The binder covers a largely nonpolar patch on SH2 domain-containing adapter protein F, where the side of one helix meets an aromatic-lined hollow and the start of another helix. Polar and charged side chains form the rim. The binder is a helical miniprotein of 73 residues.

Target sequence: MGGLDSEGPGRDVLFLSLILSWYHGAISRTDAENLLRLCKEASYLVRNSETSKNDFSLSLKSSQGFMHMKLSRTKEHKYVLGQNSPPFSSVPEIVHHYASRKLPIKGAEHMSLLYPVAIRTL

Starting binder sequence: SAERRILRAYAKEFSKIMAKATVNTYTVEEFEALFMAVDTLIFKFKDNNMDTTILKKHYDKLEKLIKEKAAMQ

The predicted pose of the binder on its target:
């Protein structure tokens, strides 16, 4: 835990990036695409939804460009990826589940979430 | 195991963060990041057959803080 000359939450968030290798928070769709541009196929990140407070977006590099899929929170406090996934207890569970299984997303059925894009790139 | 030792260190550090957290300590976005991190630790603890009782208390506290923060805006 740093925080010597930082009054802000940036140091706490940076510590948490050691736990979360793929969560980028409030970055925009365009920012996510910029990060993914030079990454290989199956590189991914999770970010906050720009339009829904309780939802997230999964951004993915594919051979055909960038894909952005909704991670929707249900009323039962579960999460669904796109329209066809089963509900999961948390977003980390979704990320773990699809690290070794093909995505239930049209256009990405051959892919898994293989290469997290870390918030820290040094 | 080395993984369990690392996870315990992360949970201990997370507990220090939670001990000082109030509704005014973090932005909504930062609380969301903390919430995602505790979900990740809970999942990893389960995957390693480790006790999640303390982390679930942090989860419950974060859920309340996020709701309280949102209600202030």
């Amino acid at each position: 835990m740093g925080g010597l000359d930082s009054e802000g939450p940036g140091r706490d968030v940076l510590f948490l990036s050691l736990i979360l290798s793929w969560y980028h928070g409030a970055i925009s769709r365009t920012d996510a695409e910029n990060l993914l541009r030079l990454c290989k196929e199956a590189s991914y990140l999770v970010r906050n939804s720009e339009t829904s407070k309780n939802d997230f977006s999964l951004s993915l590099k594919s051979s055909q460009g960038f894909m952005h899929m909704k991670l929707s929170r249900t009323k039962e406090h579960k999460y669904v990826l796109g329209q066809n996934s089963p509900p999961f207890s948390s977003v980390p569970e979704i990320v773990h589940h699809y690290a070794s299984r093909k995505l239930p997303i049209k256009g990405a059925e051959h892919m898994s979430l293989l290469y997290p894009v870390a918030i820290r790139t040094l | 195991s080395a993984e369990r030792r690392i996870l315990r260190a992360y949970a201990k550090e997370f507990s220090k963060i939670m001990a000082k957290a109030t509704v005014n300590t973090y932005t909504v976005e930062e609380f969301e990041a903390l919430f995602m991190a505790v979900d990740t630790l809970i999942f990893k603890f389960k995957d390693n057959n480790m006790d999640t009782t303390i982390l679930k208390k942090h989860y419950d506290k974060l859920e309340k803080l996020i709701k309280e923060k949102a209600a202030m805006q």

All structures and binding effects described here are predictions, and none has been measured. Each variant is made from, and compared with, the best design so far.

## Variant 1: M36Q/A37G

M36Q/A37G, in the binder's second helix, is expected to hurt. Binder M36 fills the hollow formed by target L20, W22, Y23, F56, V91 and P92, while A37 rests against target I19 and L20. The variant cannot be placed reliably on the target. Burying a polar amide or loosening the helix with glycine could each be responsible, and neither mutation is kept.

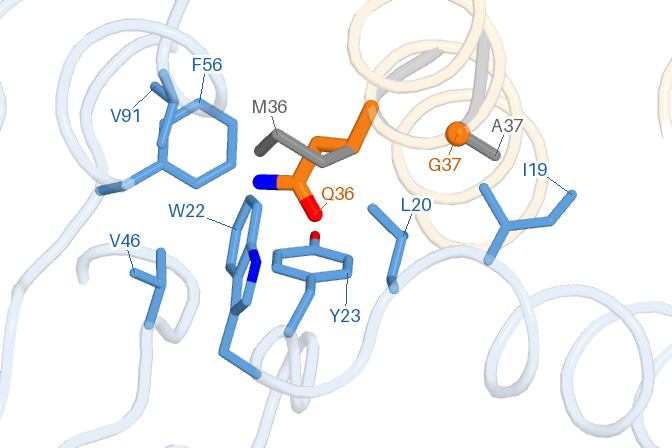
M36Q/A37G laid onto the earlier pose near target L20, W22, Y23 and F56, with old side chains gray, new ones orange and target residues blue. Here and below, any dashes link polar atoms that lie close in one sampled model; the text goes by what most predictions agree on, which may be fewer bonds.

## Variant 2: T40I

T40I is expected to give a stronger binder and is carried forward. Threonine, in the second helix, lies against target I19, L20 and P92. Isoleucine keeps these partners and also reaches target W22. Trading a hydroxyl for more hydrocarbon probably suits such greasy surroundings.

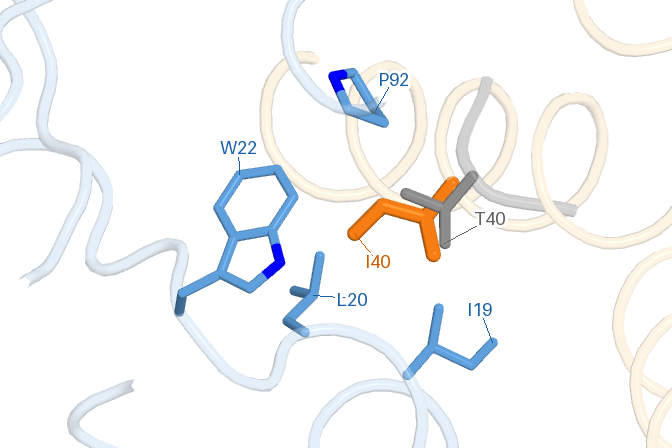
T40I among target I19, L20, W22 and P92.

## Variant 3: E32K

With E32K, predicted binding is about the same, so glutamate stays. Its hydrogen bond from the second helix to target N48 gives way to glancing contacts with target Y23, N48 and K53. That bond appears to be dispensable.

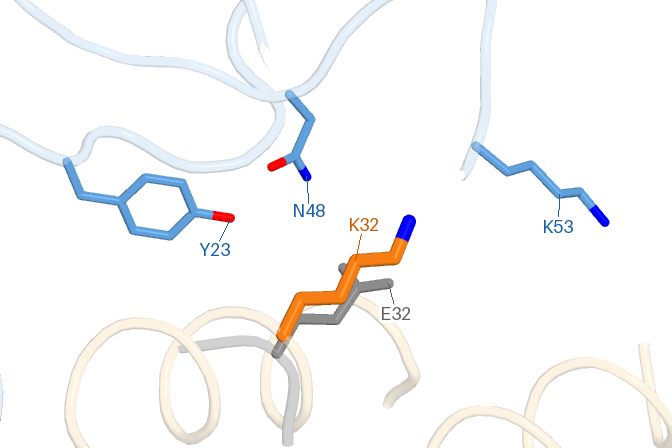
E32K beside target Y23, N48 and K53.

## Variant 4: Y26F/F43M

The Y26F/F43M variant is expected to be a much weaker binder and is set aside. Y26, in a binder loop, touches target P9 and hydrogen-bonds to D12. Binder F43, in the second helix, lies against target E93 and H96. No dependable binding geometry emerges for the variant. The loss of the tyrosine hydroxyl, the ring at position 43, or both may be the cause.

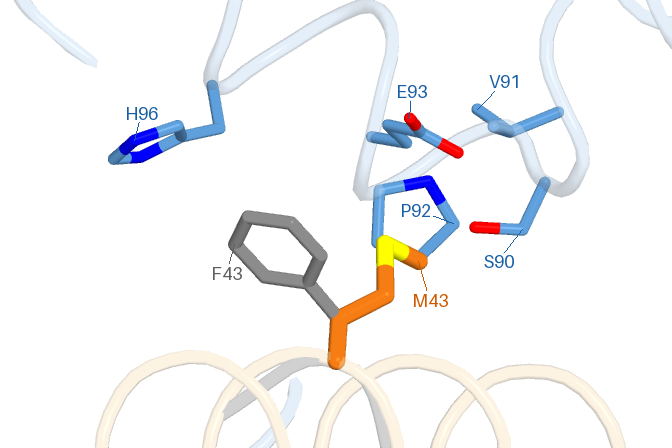
F43M laid onto the earlier pose, near target P92, E93 and H96.

## Variant 5: Y26I

On its own, Y26I is expected to hurt, and tyrosine is retained. Isoleucine has neither the ring that meets target P9 nor a hydroxyl to offer target D12. This plausibly removes an anchor for the loop, although the variant's placement is too uncertain to show new contacts.

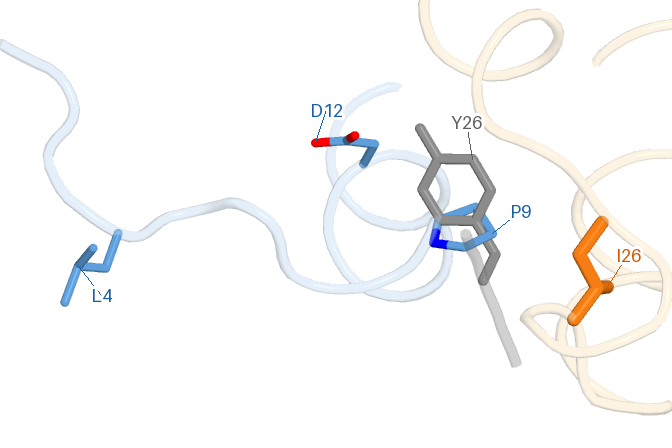
Y26I near target P9 and D12.

## Variant 6: A37F

A37F is expected to weaken binding and is dropped. Alanine touches target L20, whereas phenylalanine also reaches V13, L16 and S17. The binder shifts, however: its M36 loses target L20, its I40 loses target I19, and its I17 moves from target F15 to L16. The ring seems to gain its contacts at the expense of the surrounding fit.

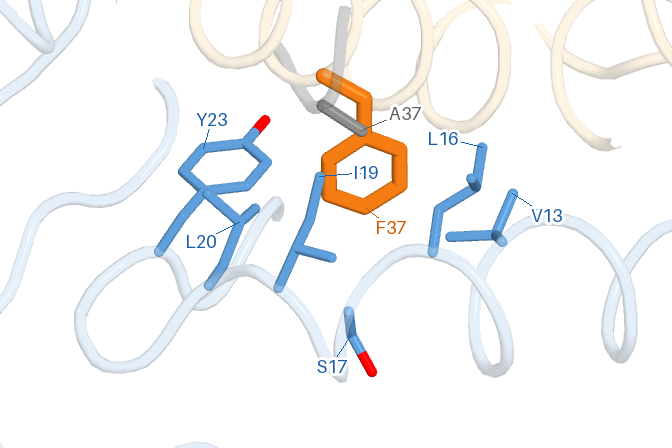
A37F with target V13, L16, S17 and L20.

## Variant 7: D39Q

D39Q is expected to help greatly, and it joins the best design so far. Aspartate, in the second helix, simply rests on target P92. Glutamine packs against target Y79, S90 and P92, and hydrogen-bonds to Y79 and the backbone of V91. Its longer reach and ability to donate hydrogen bonds probably explain the gain. Elsewhere, binder K46 forms a salt bridge with target E93 and binder E63 a hydrogen bond with target H77, although M36 loses touch with target P92.

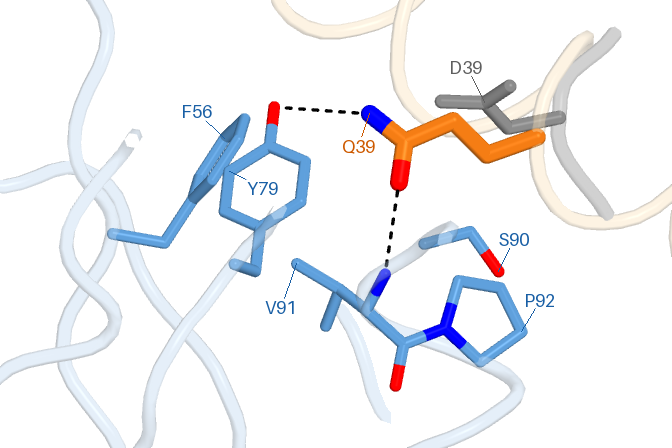
D39Q with target Y79, S90, V91 and P92.

## Variant 8: E30V/M36L

Together, E30V/M36L are expected to hurt badly, and neither is adopted. Binder E30 has no lasting target partner, while M36 occupies the aromatic-lined hollow. Branched leucine may fit there less well than flexible methionine, but the complex cannot be modelled with confidence and a contribution from E30V cannot be excluded.

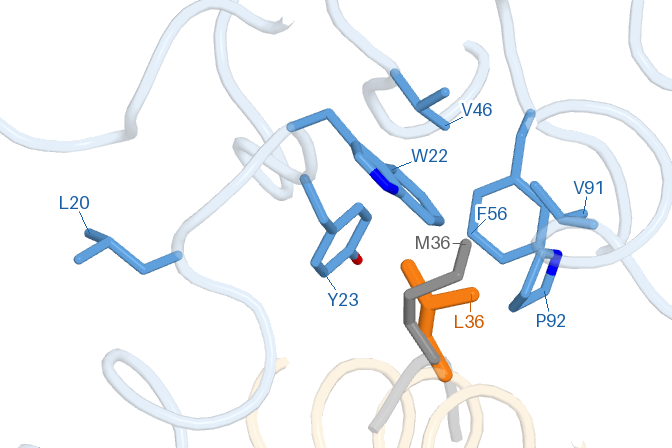
M36L among target L20, W22, Y23, F56 and V91.

## Variant 9: E32K

E32K, now made alongside Q39, is expected to help and is kept. Glutamate's contact with target N48 is replaced by a hydrogen bond from lysine to the backbone of target K53, while binder Q39 loses its packing on target Y79 but keeps the hydrogen bond. The same mutation is neutral in variant 3, so D39Q may seat the binder in a way that lets lysine reach a backbone carbonyl.

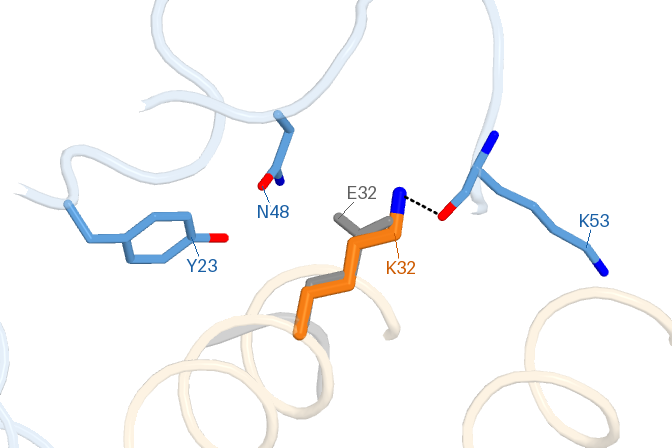
E32K near target Y23, N48 and K53.

## Variant 10: Q39E

Q39E is expected to make a far weaker binder, so glutamine remains. Glutamate still lies against target S90 and P92, but the hydrogen bonds to Y79 and V91 vanish, as does the salt bridge from binder K46 to target E93. The side chains are nearly the same size, and aspartate also fares poorly, which suggests that the neutral amide matters beyond length alone.

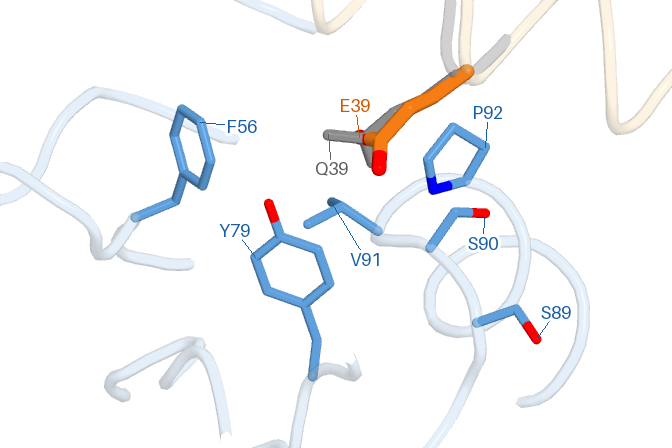
Q39E beside target Y79, S90, V91 and P92.

## Variant 11: K32Y/L34D

The pair K32Y/L34D is expected to hurt severely and is discarded. Tyrosine exchanges the bond to target K53 for packing on N48 and a hydrogen bond to the N54 backbone. At binder position 34, nonpolar contact with target L16 gives way to a salt bridge with R11. The new polar contacts may not repay what is lost, but the two mutations' shares cannot be separated.

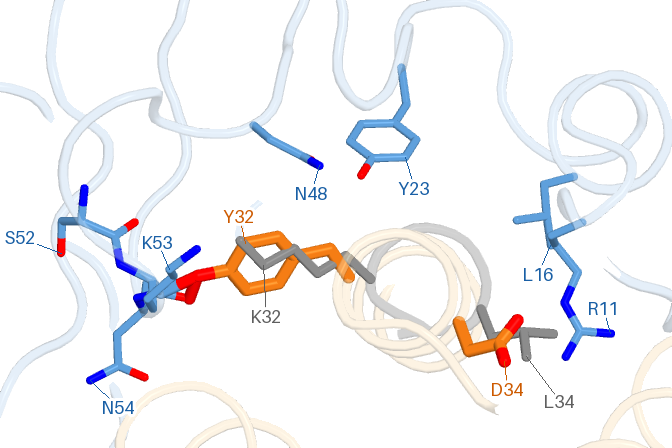
K32Y/L34D with target R11, L16, N48, K53 and N54.

## Variant 12: E29N

E29N is expected to make little difference and is not taken up. Glutamate, early in the second helix, only grazes target A26 and N48. Asparagine packs against the former and hydrogen-bonds to the latter. These closer contacts do not explain the unchanged outcome.

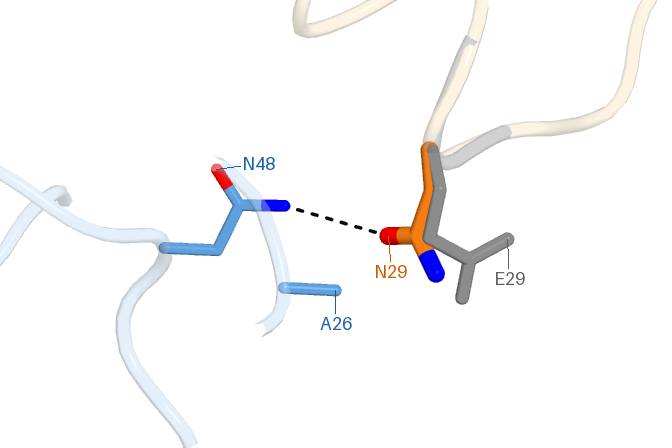
E29N beside target A26 and N48.

## Variant 13: A37V

With A37V, the design is expected to be a weaker binder, and alanine stays. Contact moves from target I19 and L20 to L16 and L20. In the binder's first helix, Y10, F14 and I17 pick up target L16, while Y10 and E13 lose target F15. As with phenylalanine, extra bulk here appears to disturb neighboring packing.

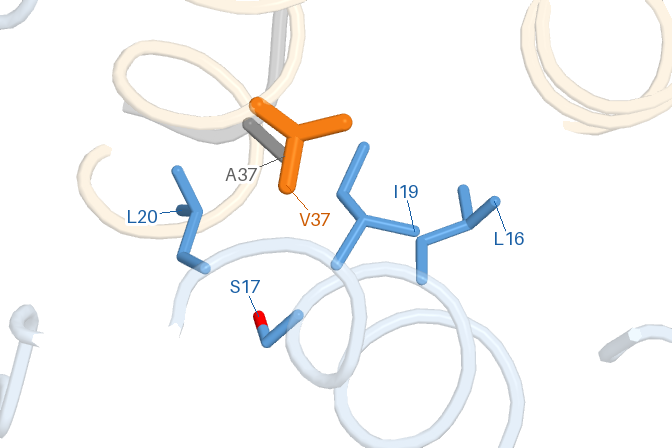
A37V against target L16, I19 and L20.

## Variant 14: I17F

I17F, in the first helix, is expected to hurt and is left behind. Isoleucine touches target D12 and F15, and phenylalanine adds P9 and L16. Meanwhile, binder F14 loses target F15 and binder K46 loses its salt bridge to target E93. Accommodating the ring may cost more than its wider contact returns.

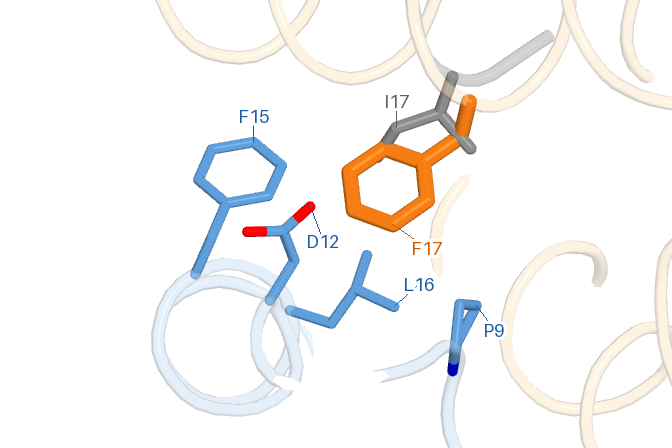
I17F among target P9, D12, F15 and L16.

## Variant 15: K20I

K20I leaves expected binding essentially unchanged, so lysine is retained. This first-helix residue only brushes target D12, and isoleucine finds no stable partner, consistent with a position at the margin of the interface.

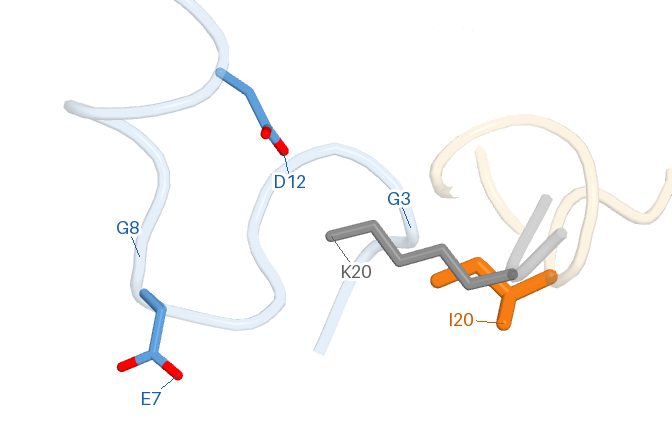
K20I near target E7, G8 and D12.

## Variant 16: Y10Q/D47Q

Y10Q/D47Q is expected to help, and both mutations are carried forward. In the first helix, tyrosine covers target F15, L18 and I19, whereas glutamine keeps only F15. In the second, D47 has no persistent contact and Q47 just skims target H96. The contacts do not account for the gain. Removing a negative charge in the region of target E93 might contribute, but neither mutation is tested alone.

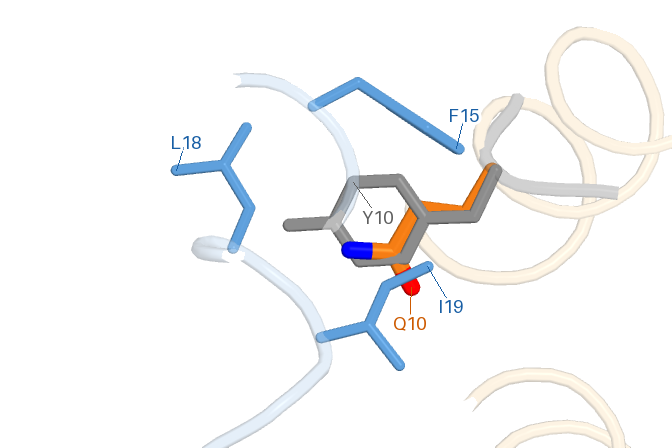
Y10Q with target F15, L18 and I19.

## Variant 17: K46M

K46M is expected neither to help nor to hurt appreciably, and lysine stays. Methionine gives up the second helix's salt bridge to target E93 and makes no lasting contact in its place. The ion pair may be worth little because water competes for both charges.

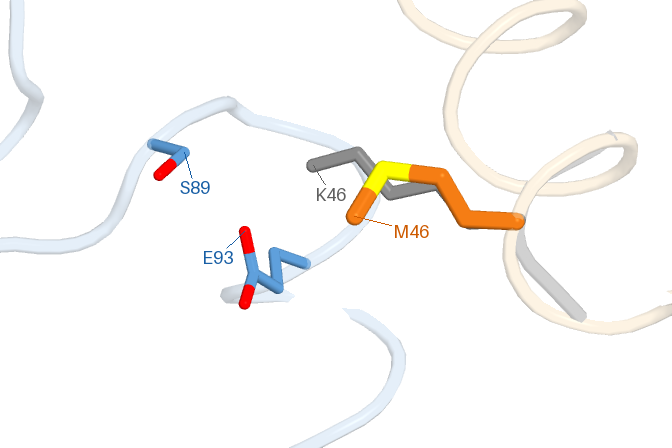
K46M near target S89 and E93.

## The resulting design

The best design overall is variant 16, which carries Y10Q/E32K/D39Q/T40I/D47Q. It is expected to be a far stronger binder than the start, and its interface is modelled with confidence.

Final binder sequence: SAERRILRAQAKEFSKIMAKATVNTYTVEEFKALFMAVQILIFKFKQNNMDTTILKKHYDKLEKLIKEKAAMQ

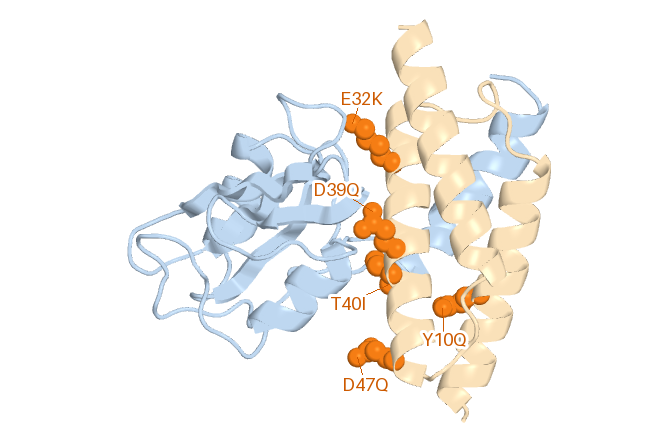
The final complex, with the target pale blue, the binder pale orange and side chains that differ from the start as orange spheres.

## What this target wants

The predictions favor a nonpolar center on the binder's second helix: methionine at 36 in the hollow and isoleucine at 40 reaching target W22, flanked by binder L34, L41 and F43. Support for L34, M36 and F43 comes from contacts and paired mutations, and for L41 from contacts alone. Alanine at 37 and isoleucine at 17 are preferred to the larger replacements tried.

Around this center, they favor well-placed hydrogen bonds: glutamine at 39 to target Y79 and V91, tyrosine at 26 to target D12 and, with Q39 present, lysine at 32 to the backbone of target K53. Glutamines at binder positions 10 and 47 are favored as a pair, while 20, 29 and 46 tolerate the changes tried.

They disfavor an acidic side chain at 39, removal of the tyrosine at 26, and bulk at 17 or 37 that adds local contacts while unsettling the rest of the interface.